The target is a YafO family toxin from an Enterobacterales type II toxin-antitoxin system: MARVSIHSSLNNSAFIQGLARELSLYLNGISLSGRLGRNGGFERNNSAQTSGILKIHFKAPGEGFWTDAMRQSTRTSNNYIVYARHWDKADAFQIIAVIAPDAHETADALLPRIIDITEQDFHSLSESQIDRLEHY

The starting design is a 74-residue minibinder: MRVSIPLRDGTYFNVEYPGPDDPNHRATAAVSPPADEPPGGVLVIRFPRPVTTREELERRSRAFARAFGFPVAD

Backbone model:
């Protein structure tokens, strides 16, 4: 079962907590919220792939949701949730960054910082530390 | 330009903005822990118009923090 936490610098946000809950449902194969869209990785960046960095498009506060009729692959926006899969605990994921707007133009420039944060603050965690995180 | 927006739990929503002369007009934000400068996650803010004063940056940053559900102090 996938477990989704939020990096402590973003954890205080009720909106991002809602995104984390919806991401958890998506990663567990339960449902796809109308607020979540096209998923993917950063295939052109080997370091991001090695660090397990992923992205999913989302609807920012005040934006209208995608309808159920729209296939996930067509649900594109200029807003990304950037999250990571833990290198050792394959069921553990964490939201590291939220980029809104201009995610398509911005994300590649931010990847070195996102990778550093992931390595220092998430990949370094032991299994017991991961178990103690708040999961959504 | 930099502003720090106090949150109700005693932390800060910190915003760094390169200024109106940067053509991208993007700010980055993260909540700092009480004891250390955060190597934090990244929240990116783009303003629809250039922000020219610290007072305006503070007002817009508060509005953004509220929209994203951060517990902004009064």

The site includes a target strand, Ile96 to Ala100, which pairs with the backbone of binder Val42 and Val44 beside the target helix bearing Thr106 and Arg113. Binder Phe68 rests against target Phe15 and Pro61, and the binder loop that follows meets target Asn12 to Ala14.

All structures and outcomes here are computed rather than measured, from predicted complexes assessed at their interface. Each mutant is made from, and compared with, the best design so far, called the template.

## Mutant 1

V42L is predicted to improve binding, and the mutant becomes the template. On the binder's pairing strand, valine lies against target Arg113, whereas leucine also reaches Ala97, Leu110 and Ile114. The longer side chain probably fills the largely nonpolar space between the target's strand and helix more completely.

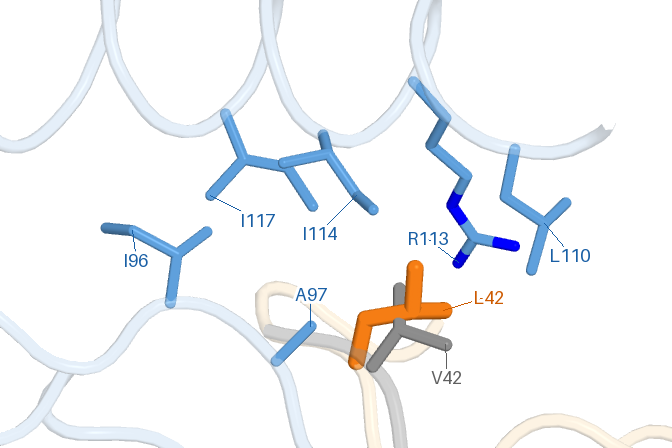
V42L near target Ala97, Leu110, Arg113 and Ile114, with the old side chain gray, the new one orange and target residues blue. Each close-up shows one of several predicted models, with close polar atoms joined by dashes; the text counts only contacts that most of the models share.

## Mutant 2

F68W is predicted to be neutral and is not kept. From the binder helix, tryptophan retains contact with target Phe15, Phe58 and Pro61 and adds Ile16, Val98 and Ala100. The wider coverage brings no evident advantage, and binder Val44 loses touch with target Thr106.

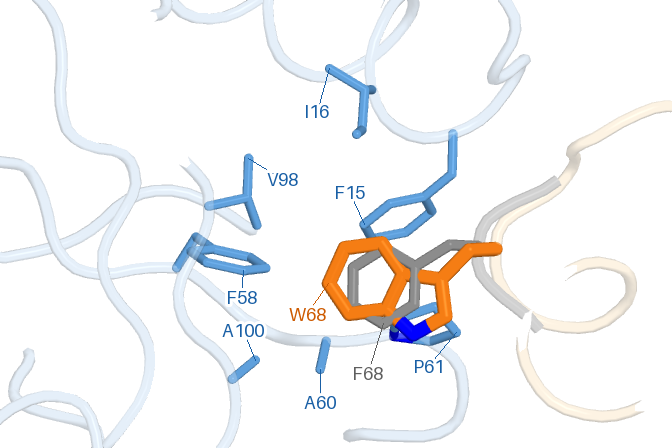
F68W among target Phe15, Ile16, Phe58 and Pro61.

## Mutant 3

A35P+G40R+F68W scores level with the template, which stays. In a binder loop, Arg40 forms a salt bridge to target Asp121, while Pro35 makes no lasting contact. Binder Trp68 again spreads across its hydrophobic patch, so the contacts leave the lack of gain unexplained.

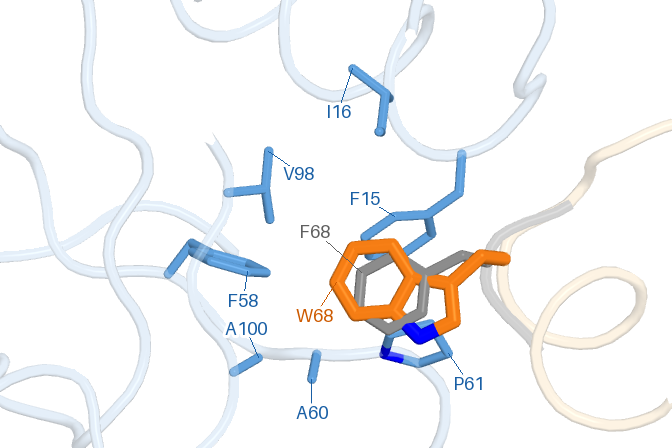
F68W with target Phe15, Phe58, Val98 and Ala100.

## Mutant 4

A30S is predicted to weaken binding and is discarded. At this binder strand position, both alanine and serine only graze target Ser9, and the contacts offer no explanation.

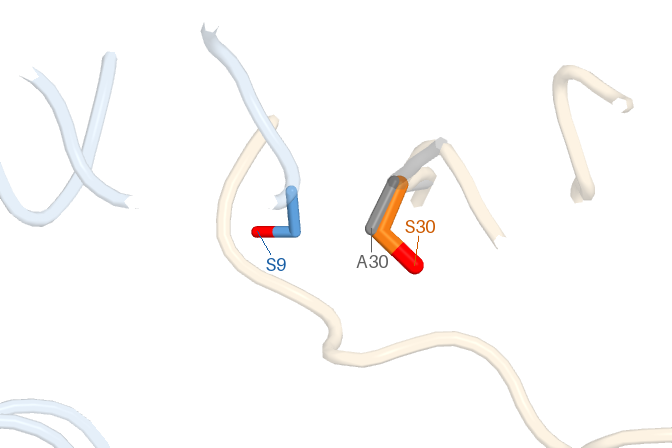
A30S beside target Ser9.

## Mutant 5

P71T is expected to reduce affinity, so proline stays. Its ring, in the loop after the binder helix, rests on target Asn12, whereas threonine finds no steady partner. Losing this contact, and perhaps proline's rigidity, may account for the cost.

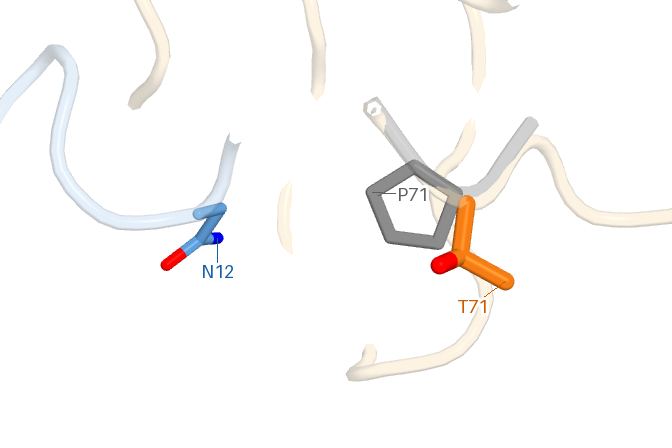
P71T beside target Asn12.

## Mutant 6

G40R+F64E+A67R is predicted to strengthen binding, and all three mutations enter the template. Binder Arg40 spans a gap that glycine cannot, forming a salt bridge with target Asp121 and a hydrogen bond with Gln120. On the binder helix, Arg67 lies against target Pro61 and bonds to its backbone, while Glu64 gives up a faint contact with target Ala100. The arginines are plausible contributors, but neither is tested alone.

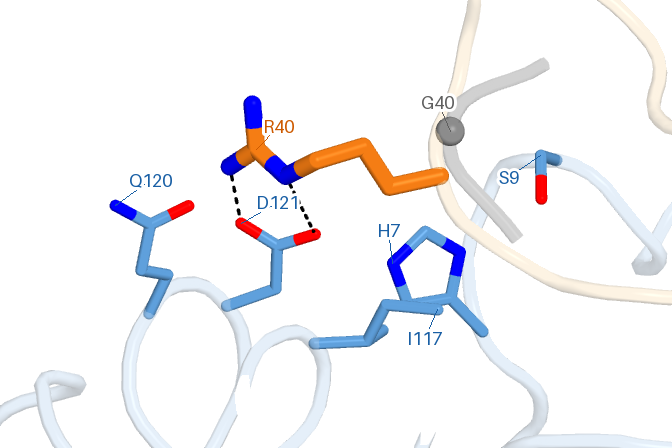
G40R near target Ile117, Gln120 and Asp121.

## Mutant 7

L43D+V44W+I45W scores far below the template and is rejected. The complex cannot be modelled reliably. In the template, binder Leu43 covers target Val98, Val44 meets target Ile99 and Thr106, and Ile45 skims target Ala100. A charge and two bulky rings probably disrupt this closely paired strand.

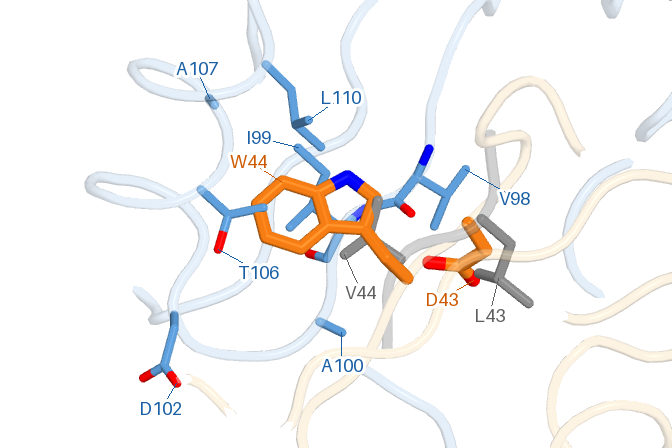
V44W and L43D laid onto the template's pose, near target Val98, Ile99 and Thr106.

## Mutant 8

F68V is predicted to impair binding severely and is dropped. Valine keeps the backbone hydrogen bond to target Ser13 and touches Ile16, but loses Phe15 and Pro61. A short, branched side chain apparently cannot span the surface that an aromatic ring covers.

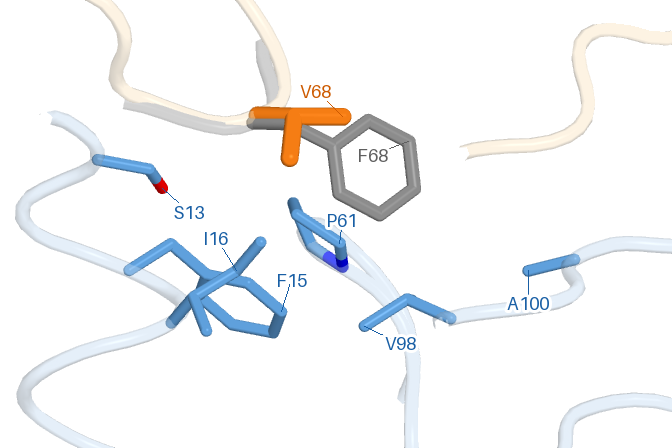
F68V with target Ser13, Phe15, Ile16 and Pro61.

## Mutant 9

T28D+V44M+F68L is predicted to be deleterious, leaving the template unchanged. Binder Asp28 gains a salt bridge to target Arg113, but Met44 loses the backbone bond to target Ala100, and Leu68 no longer reaches target Phe15. These losses may outweigh the new charge pair.

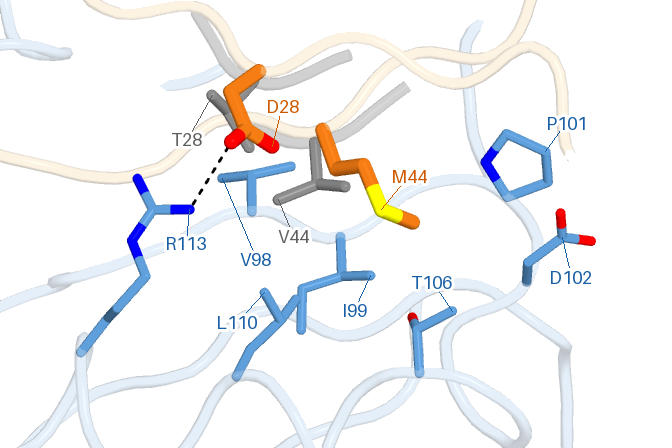
V44M and T28D near target Ile99, Thr106 and Arg113.

## Mutant 10

P18L+R40G+I45M scores below the template and is set aside. Binder residue 18 still makes no steady contact, and residue 45 only brushes target Ala100. The likeliest cause is the return to glycine, which removes the bonds to target Gln120 and Asp121.

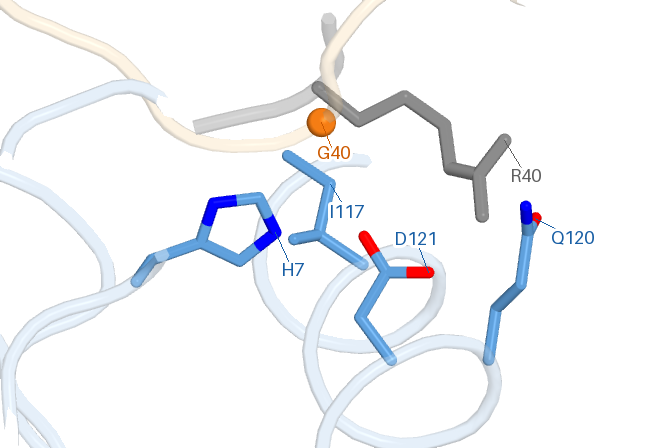
R40G near target Gln120 and Asp121.

## Mutant 11

L7T+P39L+R67W is expected to reduce affinity and is not retained. Binder Thr7 and Leu39 hardly meet the target, while Trp67 preserves arginine's interactions with target Pro61 and adds Gly62. Binder Val31 loses its packing against target Ser9, but no single cause is clear.

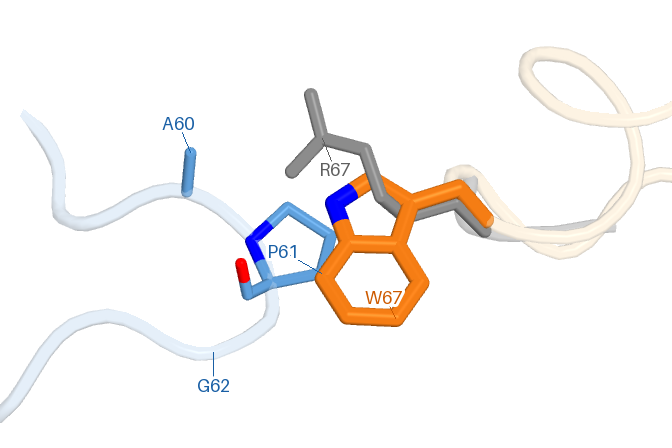
R67W beside target Ala60, Pro61 and Gly62.

## Mutant 12

R40G+L42Q+E64F is predicted to weaken binding greatly and is rejected. Binder Gln42 hydrogen-bonds to target Ser9, abandoning leucine's contacts with Ala97 and Arg113, and binder Val44 loses its backbone pairing. The bonds made by binder Arg40 vanish too, while Phe64 merely grazes target Ala100. A polar amide probably suits leucine's niche poorly, although its effect is not isolated.

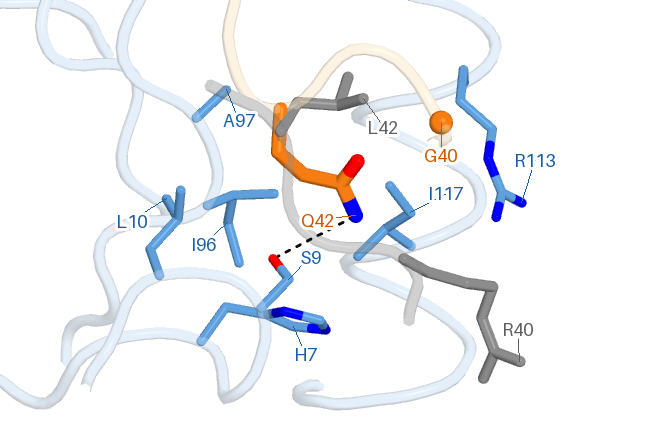
L42Q and R40G among target Ser9, Leu10, Ala97 and Arg113.

## Mutant 13

With D9A+L42D+G69N, the design scores far below the template and is discarded. No dependable binding mode emerges. In the template, binder Asp9 bonds to target Asn12, and binder Gly69 to the backbone of target Ala14. Either bond could suffer, and burying a carboxylate in place of binder Leu42 is probably costly.

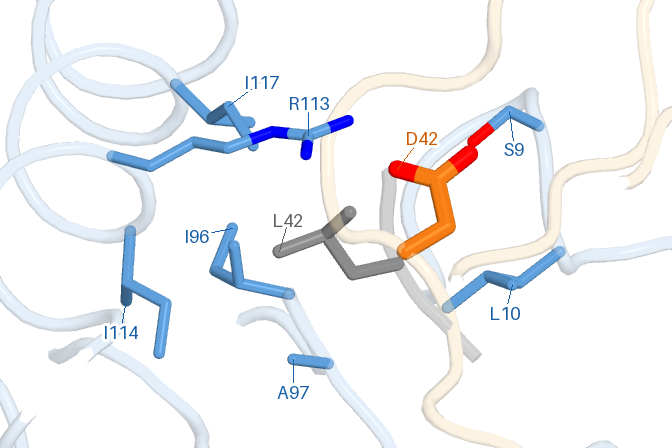
L42D laid onto the template's pose, near target Ala97, Arg113 and Ile117.

## Mutant 14

V31S+R67F+F68Q is predicted to be strongly deleterious, and the template stands. The binder's placement becomes uncertain. The mutations remove valine's nonpolar contact with target Ser9 and Asn12, the arginine that bonds to target Pro61, and the ring against target Phe15. Given F68V, losing that ring is a likely contributor.

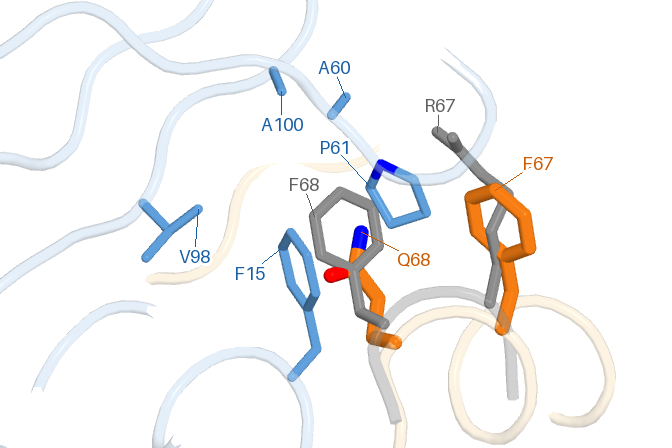
F68Q and R67F near target Phe15 and Pro61.

## Mutant 15

T28Q+V31Y+P39R is predicted to impair binding and is dropped. Binder Gln28 and Arg39 add hydrogen bonds to target Arg113 and Ser8, respectively, and Tyr31 keeps valine's contacts. However, binder Phe70 parts from target Leu10 and Ile16. Surface hydrogen bonds compete with water and may not repay lost hydrophobic contact.

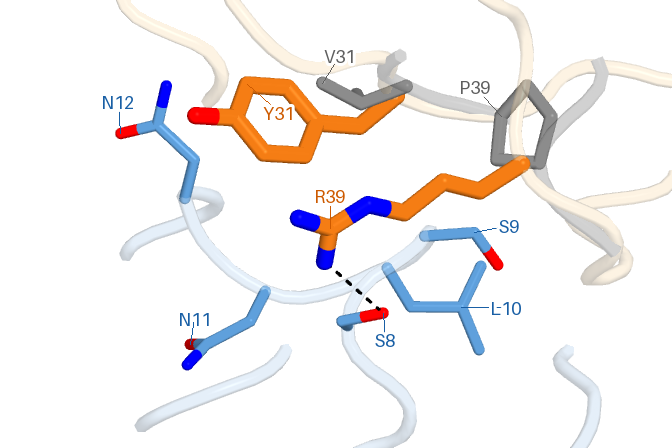
V31Y and P39R near target Ser8, Ser9 and Asn12.

## Mutant 16

A29M+A30S+F68W is expected to enhance affinity and becomes the template. Binder Met29 and Ser30, like the alanines before them, only brush the target. Trp68 adds contacts with target Phe58, Val98 and Ala100 and a backbone bond to Phe15, while binder Val44 gains target Leu110. Tryptophan is an appealing explanation, yet on an earlier template F68W alone is neutral and A30S deleterious, so the benefit seems to depend on context.

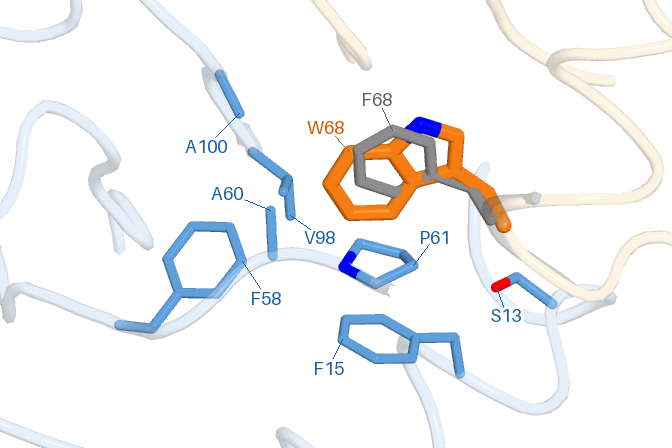
F68W among target Phe15, Phe58, Pro61, Val98 and Ala100.

## Mutant 17

R8E+M29A+R60L is predicted to be neutral and is not adopted. Binder positions 8 and 60 have no lasting target partner before or after, and Ala29 loses only a faint contact with target Leu10. This suggests that the methionine contributes little.

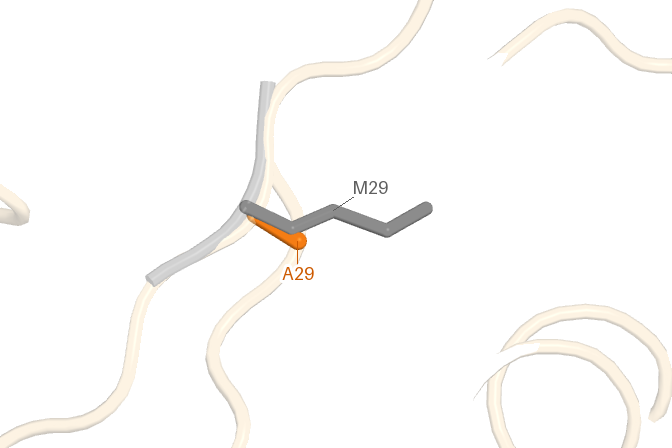
M29A, with no target residue close enough to draw.

## Mutant 18

R59A scores about the same as the template, which is retained. Neither side chain engages the target from this binder helix position, consistent with the lack of effect.

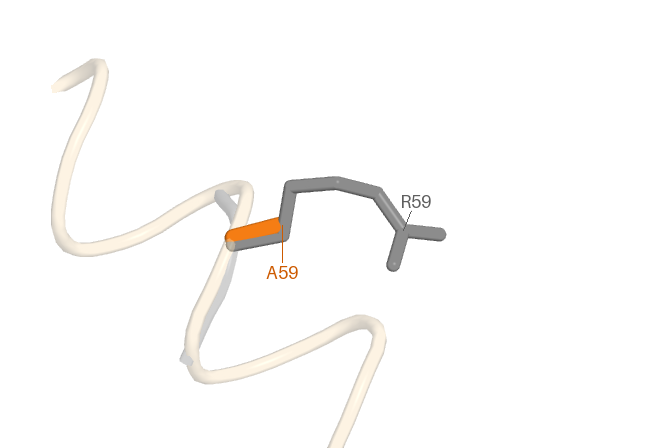
R59A, with no target residue near enough to show.

## Mutant 19

S30T+R40K+W68Y is predicted to weaken binding and is not kept. Binder Thr30 gains a hydrogen bond to target Ser9, but Lys40 fails to reproduce arginine's bonds to target Gln120 and Asp121. The smaller Tyr68 loses target Phe58, Val98 and Ala100. Conserving charge and aromatic character is apparently not enough in this combination.

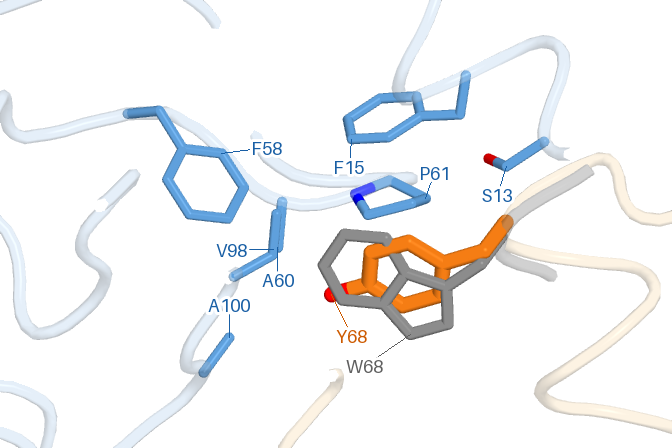
W68Y among target Phe15, Phe58, Val98 and Ala100.

## The final design and what the target favors

The best design is mutant 16, which carries A29M+A30S+G40R+V42L+F64E+A67R+F68W. It scores far above the starting design, and its interface is predicted with confidence.

Its sequence is: MRVSIPLRDGTYFNVEYPGPDDPNHRATMSVSPPADEPPRGLLVIRFPRPVTTREELERRSRAEARRWGFPVAD

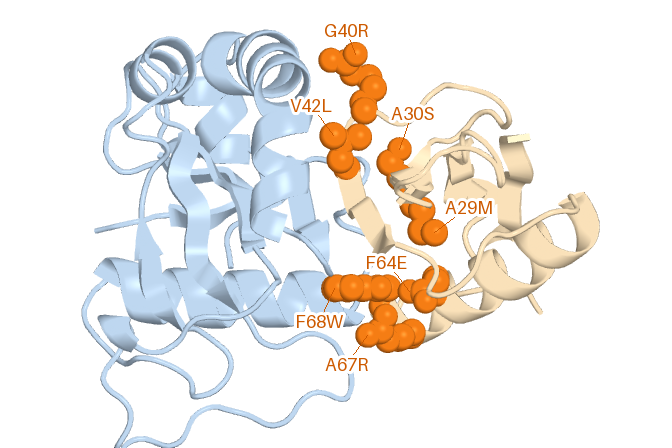
The final complex, with the target pale blue, the binder pale orange and side chains that differ from the start as orange spheres.

The predictions favor a binder strand that pairs with target Ile96 to Ala100 and carries moderately sized hydrophobic residues: leucine at 42 and 43, and valine at 44. They also favor a large aromatic residue at binder position 68, against target Phe15 and Pro61, with tryptophan matching phenylalanine alone and exceeding it in one combination. Around this core, the preferred binder has Pro71 against target Asn12, Arg40 reaching target Gln120 and Asp121, and Arg67 at target Pro61, although support for the arginines comes only from combined mutations.

The predictions disfavor a small aliphatic residue at binder position 68, as well as combinations that put polar, charged or very bulky side chains at 42 to 44. Extra peripheral hydrogen bonds or salt bridges are not expected to help when they come at the expense of hydrophobic contact or strand pairing.